Q: The target is an extracellular solute-binding protein from Paenibacillus: MLRMKRKTKWGAALSTMLLAAALLTGCGNKADLSVFMIPETGMPDSVTQSIKTNLQEKMGDKTVEVYGSPIYNAQKLIVEYIAGEHGILVIPKSDFVSMVGEGGGQPLDDLFKAEDYPDGVMTGTVYKENDEEVQEKHLYGIPVKQAEMFKKAGFVPDDLFLIIPTNAPDLALSQQAMKGMVNP

The starting minibinder is: SRRYRRRIRRRVVRFLKRILRRFDEEDDEDNDEFYFFLMMIAGKVFSPEEAEELFEVIRAMARRR

Here is the predicted structure of the unmutated complex.
């Protein structure tokens, strides 16, 4: 379920300014792969830099940008999903469940054995050839605590999941990156 | 391909309509600035027809405020 703590006008105003700033800073220098991380506790800068350094090493000549939000905000997550062109999202469990349930995530069964990551298995919405929506049980996310790159960075909260969003610009590149993050 | 990308955008629009409706159910305060910003982003990201589908949902949520 998306986080529901936006009850004050000050919170809404702050969120609007952050959304505007994110759009302005995103122009002109698009990397081949973009990763967005937004844990409920905020993402420490040192973890963001560790993930960027290690992921860039795995991706060869493909450029990588890694963004960690210092605060959790559900509106920011929605905007980043729509406009950020991210190939990987790292999001809290409640967002993982709600977004995948509504068709916002890609199945990962081609990349990993579902029995190895039981907490990432759920029934989600997938789209068939004629845009028919079906509910299917798949592996949709990898718990960060089972991802070696996050273990190396020392940041393994229980409530955080790696997903590939349905609108990832380059699915194959996202899959390559996720394999590198989980099993370098 | 253009057909594949168009299918992805349609799926994303359906996904967003559902997520935005869930988002609206939890909010008991004014979020007009967010809804306006979201309409601007949708107009940049989606085709005119796709963006209008999202605009209808966003406007309905804003009128209830």

A: All structures and binding effects here are computed predictions rather than measurements.

Q: What does R10G/E29N do to the binder? R10 forms a salt bridge with target D131, while E29, in a loop, has no steady contact.

A: It brings a predicted loss, so the starting design stays. G10 loses the bridge and N29 only grazes target Q75. Glycine may also destabilize the first helix, though neither replacement is tested alone.

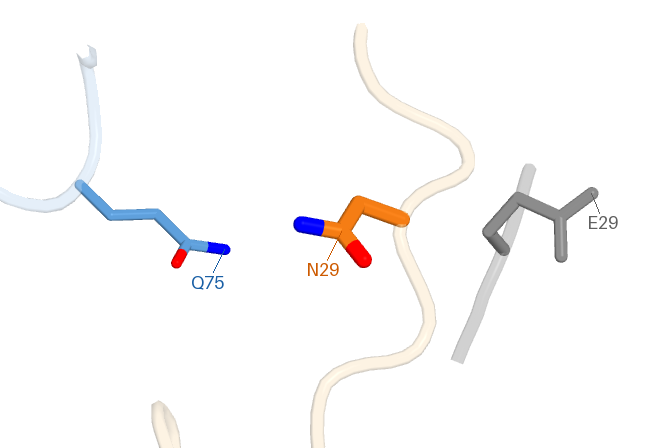
E29N near target Q75, with old side chains gray, new ones orange and target residues blue. Here and below, any dashes link polar atoms that lie close in one sampled model; only those that persist from model to model count as bonds in the text.

Q: And F37R/I41L? In the binder's second helix, F37 rests on target L19, A20 and L23, and I41 on target V79 and I82.

A: The mutant ranks about the same and is set aside. The binder shifts, with R37 brushing target V79 and L41 meeting V79 and A83. The phenylalanine's contacts seem dispensable.

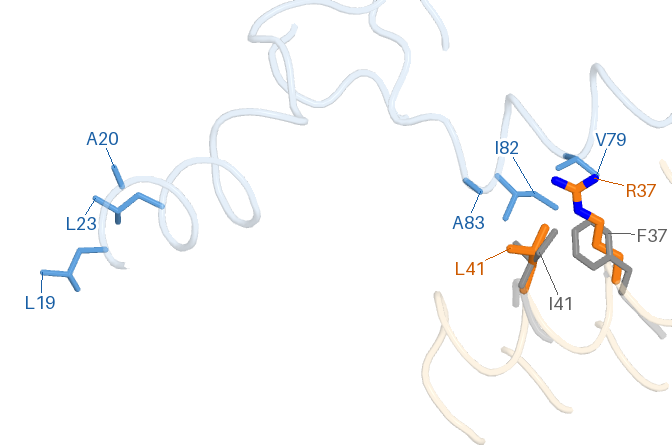
F37R/I41L with target L19, A20, L23, V79, I82 and A83.

Q: What about R11I/F37K/L38Q? R11 lies against target Y127, hydrogen-bonds to the Y127 and K128 backbone and pairs with D131. F37 has the contacts just described, and L38 skims target I78 and I82.

A: The predicted loss is large. No reliable pose emerges, so the damage cannot be traced to any one replacement.

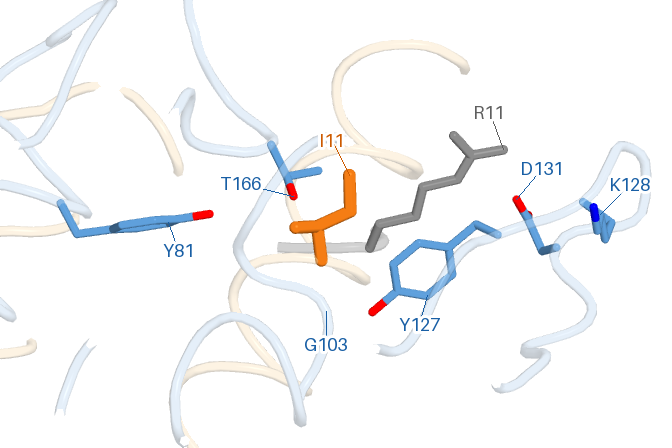
R11I overlaid on the earlier pose, near target Y127, K128 and D131.

Q: How does F34N/F37V fare? It replaces F37 again, along with F34, which sits against target Q75 and I78.

A: Predicted binding is essentially unchanged, and the starting design remains. In a shifted pose, N34 hydrogen-bonds to target Q75 and V37 just reaches V79. Binder R18 adds hydrogen bonds to target E102 and Y127, so polar contacts may offset the lost aromatic packing.

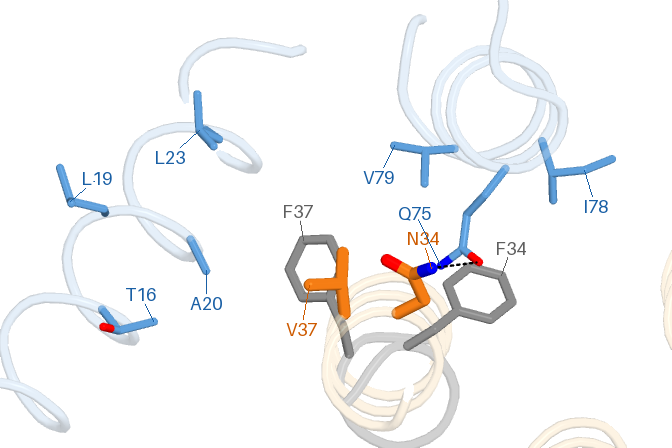
F34N/F37V with target L19, A20, L23, Q75, I78 and V79.

Q: What happens with R11F/F34Y, which changes the residue bonded to target Y127, K128 and D131 and the one resting on Q75 and I78?

A: This mutant is far less likely to bind, by the model. Its placement is too uncertain to read contacts from, and either replacement could be responsible.

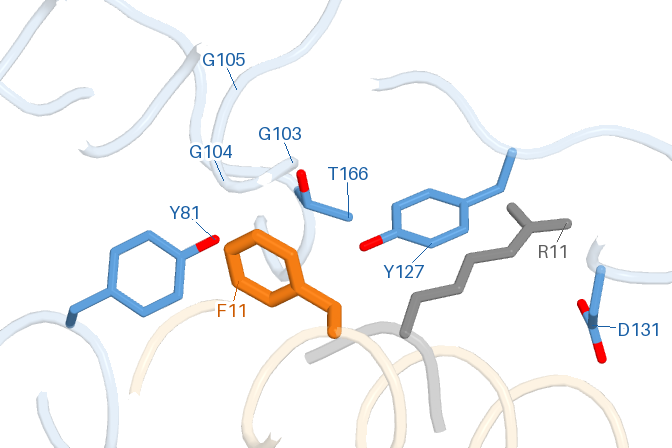
R11F overlaid on the earlier pose, near target Y81, Y127 and D131.

Q: And F37Q alone, at the position touching target L19, A20 and L23?

A: It is predicted to strengthen binding and becomes the best design so far. The pose shifts, and Q37 settles against target V79. Glutamine may suit this arrangement, but the contacts do not explain why the arginine and valine mutants, with their accompanying replacements, only break even.

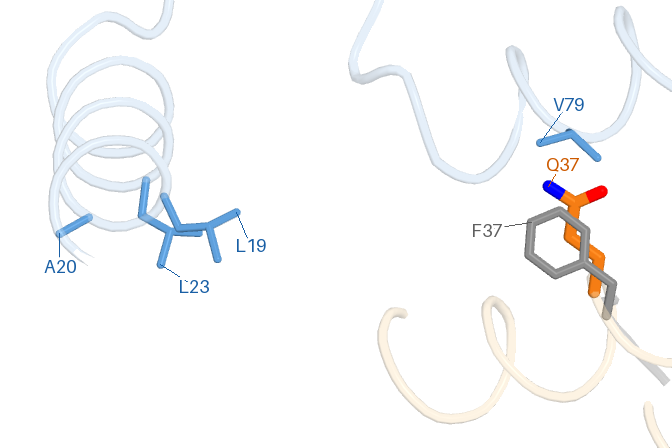
F37Q with target L19, A20, L23 and V79.

Q: With Q37 in place, what does V45A do? V45, in the second helix, packs against target I82.

A: The mutant is predicted to bind more weakly, so V45 stays. Alanine scarcely reaches I82 and probably leaves that hydrophobic side chain less well covered.

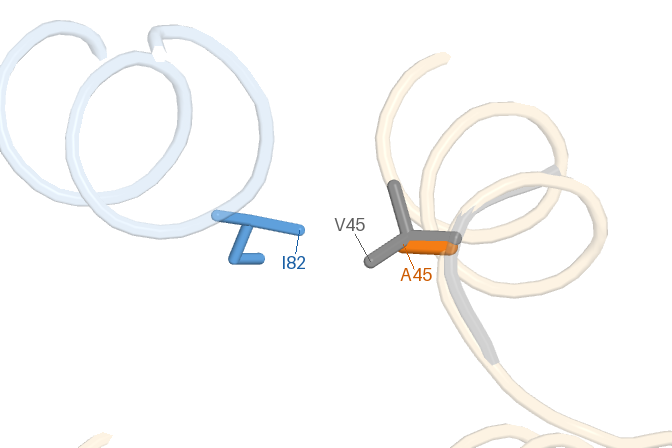
V45A beside target I82.

Q: What of R11Q/L20Y? R11 still holds target Y127, K128 and D131, and binder L20 lightly touches target I78.

A: It ranks far lower, with no dependable pose. Every mutant at position 11 so far carries other replacements, so none shows that arginine itself is required.

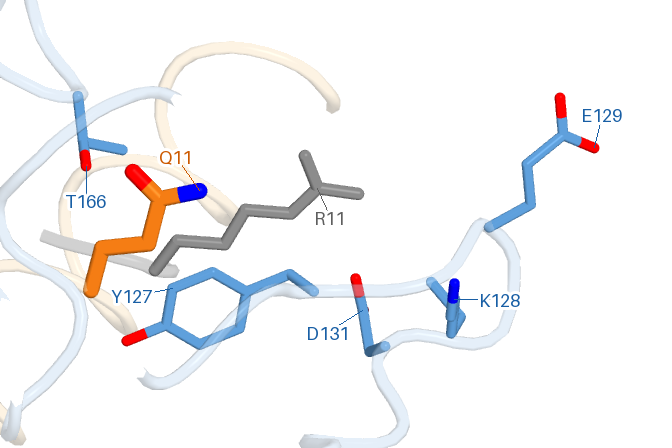
R11Q overlaid on the earlier pose, near target Y127, K128 and D131.

Q: How about R10D/L16K? R10 pairs with target D131, and L16 leans on target I82.

A: Binding is predicted to weaken greatly, and the model cannot place the binder with confidence. Aspartate could repel D131, and lysine would bring a charge against hydrophobic I82, but their effects are not separated.

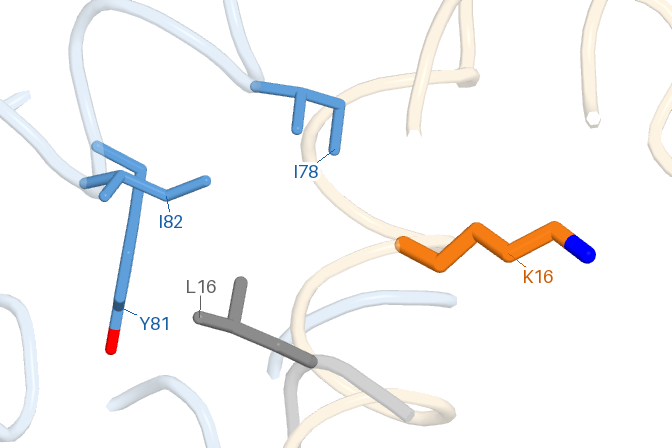
L16K overlaid on the earlier pose, near target I78, Y81 and I82.

Q: And R10F/R14Q? Besides R10's bridge to target D131, this involves R14, which bonds to the D131 backbone and pairs with target E133.

A: It ranks level with the best design so far and is not kept. F10 lies on target Y127 and D131, Q14 makes only glancing contact, and binder R11 loses its backbone hydrogen bonds. The ring's packing may compensate for the missing polar interactions.

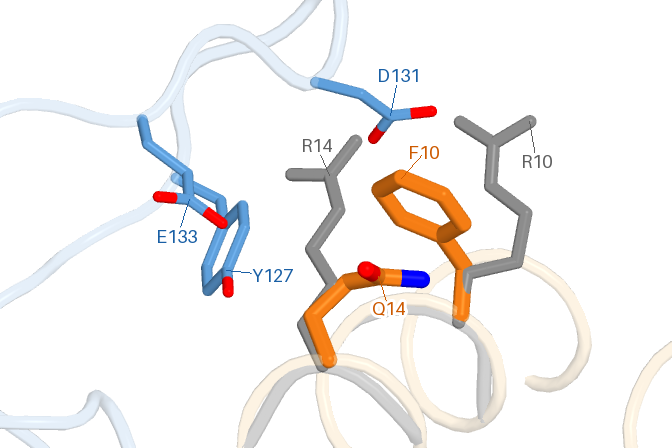
R10F/R14Q with target Y127, D131 and E133.

Q: What does R11D/L38I do? R11 engages target Y127, K128 and D131, while L38 grazes target I78 and I82.

A: It gives a predicted gain, and both replacements join Q37. I38 packs against target I82, binder I8 picks up target T166, and D11 keeps only the contact with Y127. Arginine's bonds are therefore not essential here. Better packing may outweigh their loss, though neither replacement can be credited alone.

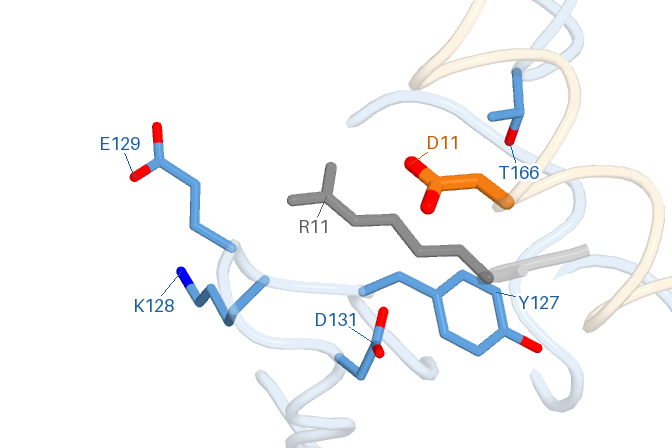
R11D near target Y127, K128, E129 and D131.

Q: What about F15Y? In the first helix, F15 nestles among target Y81, M99, E102, G103 and G104.

A: The mutant is predicted to bind much more weakly, so F15 stays. Y15 loses both glycines, and binder I19 loses target M99. The pocket probably has no room for the added hydroxyl, or no partner to bond with it.

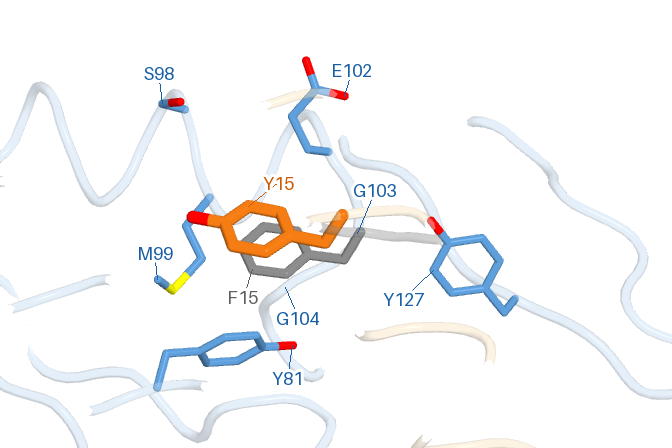
F15Y with target Y81, M99, E102, G103 and G104.

Q: How does R7K/I41L compare? R7 touches target E129, and I41 now contacts target V79, I82 and A83.

A: It ranks higher, and both replacements are carried forward. K7 stays against E129 and adds a hydrogen bond to the target's Y127 backbone, while L41 keeps V79 and A83 but loses I82. The new bond may help, although some packing is lost elsewhere and K7 is not tested alone.

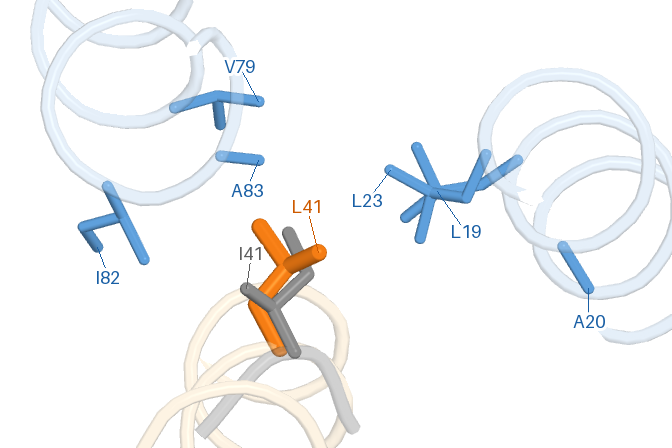
I41L with target V79, I82 and A83.

Q: And R18K/F23Y/M61L? R18 forms salt bridges with target E102 and E133, binder F23 touches target Q75, and M61, in the third helix, has no steady contact.

A: This mutant is more likely to bind, by the model, and becomes the best design so far. Y23 packs against target A74, I78 and S98 and hydrogen-bonds to D95. K18 retains the E133 bridge, L61 stays off the interface, and binder L20 now packs against target I78. Tyrosine plausibly helps by combining a ring with a bonded hydroxyl, but its share is not isolated.

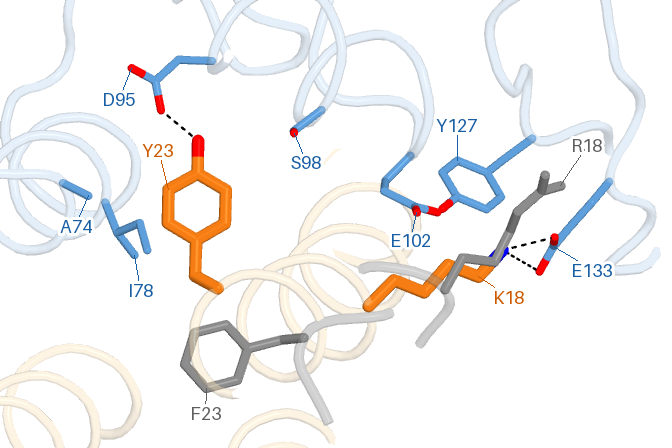
R18K/F23Y with target A74, I78, D95, S98, E102 and E133.

Q: What does R3A do? R3, near the start of the first helix, makes no lasting contact with the target.

A: There is no appreciable predicted change, and R3 stays. Alanine makes no steady contact either, which probably explains the indifference.

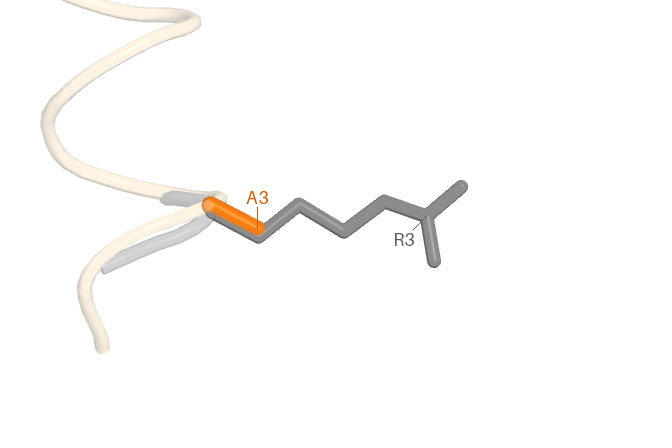
R3A, with no target residue close enough to draw.

Q: Which design is best overall?

A: The one carrying R7K/R11D/R18K/F23Y/F37Q/L38I/I41L/M61L ranks far higher than the start, with a confidently predicted interface. Its sequence is: SRRYRRKIRRDVVRFLKKILRRYDEEDDEDNDEFYFQIMMLAGKVFSPEEAEELFEVIRALARRR

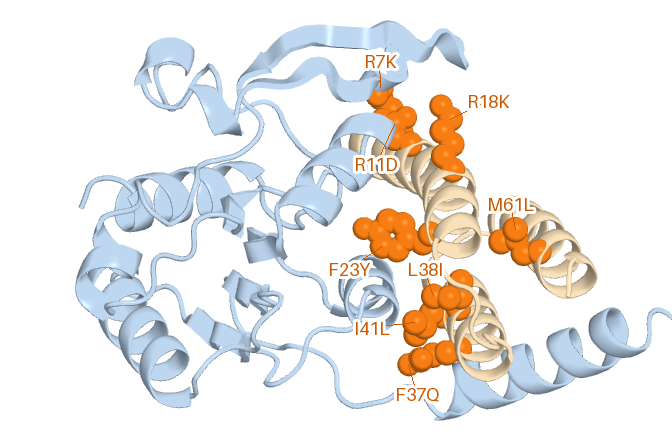
The final complex, with the target pale blue, the binder pale orange and changed side chains as orange spheres.

Q: What does this target want from a binder?

A: The predictions favor phenylalanine at binder position 15, in the pocket by target Y81, M99, G103 and G104. They also favor hydrophobic cover for target I78, V79, I82 and A83, supplied by binder L16, L20, F34, I38 and L41, with valine kept at 45. Glutamine is preferred to phenylalanine at 37, and tyrosine at 23 offers both packing and a bond to target D95.

Basic side chains at binder positions 10, 14, 18 and 22 pair with target D131, E133 and E102, although the bridges at 10 and 14 appear replaceable. Binder K7 and D11 meet target Y127.

The clearest things to avoid are tyrosine at 15 and alanine at 45. Glycine or aspartate at 10, lysine at 16, and isoleucine, phenylalanine or glutamine at 11 are also suspect, but their predicted losses come only in combination with other replacements.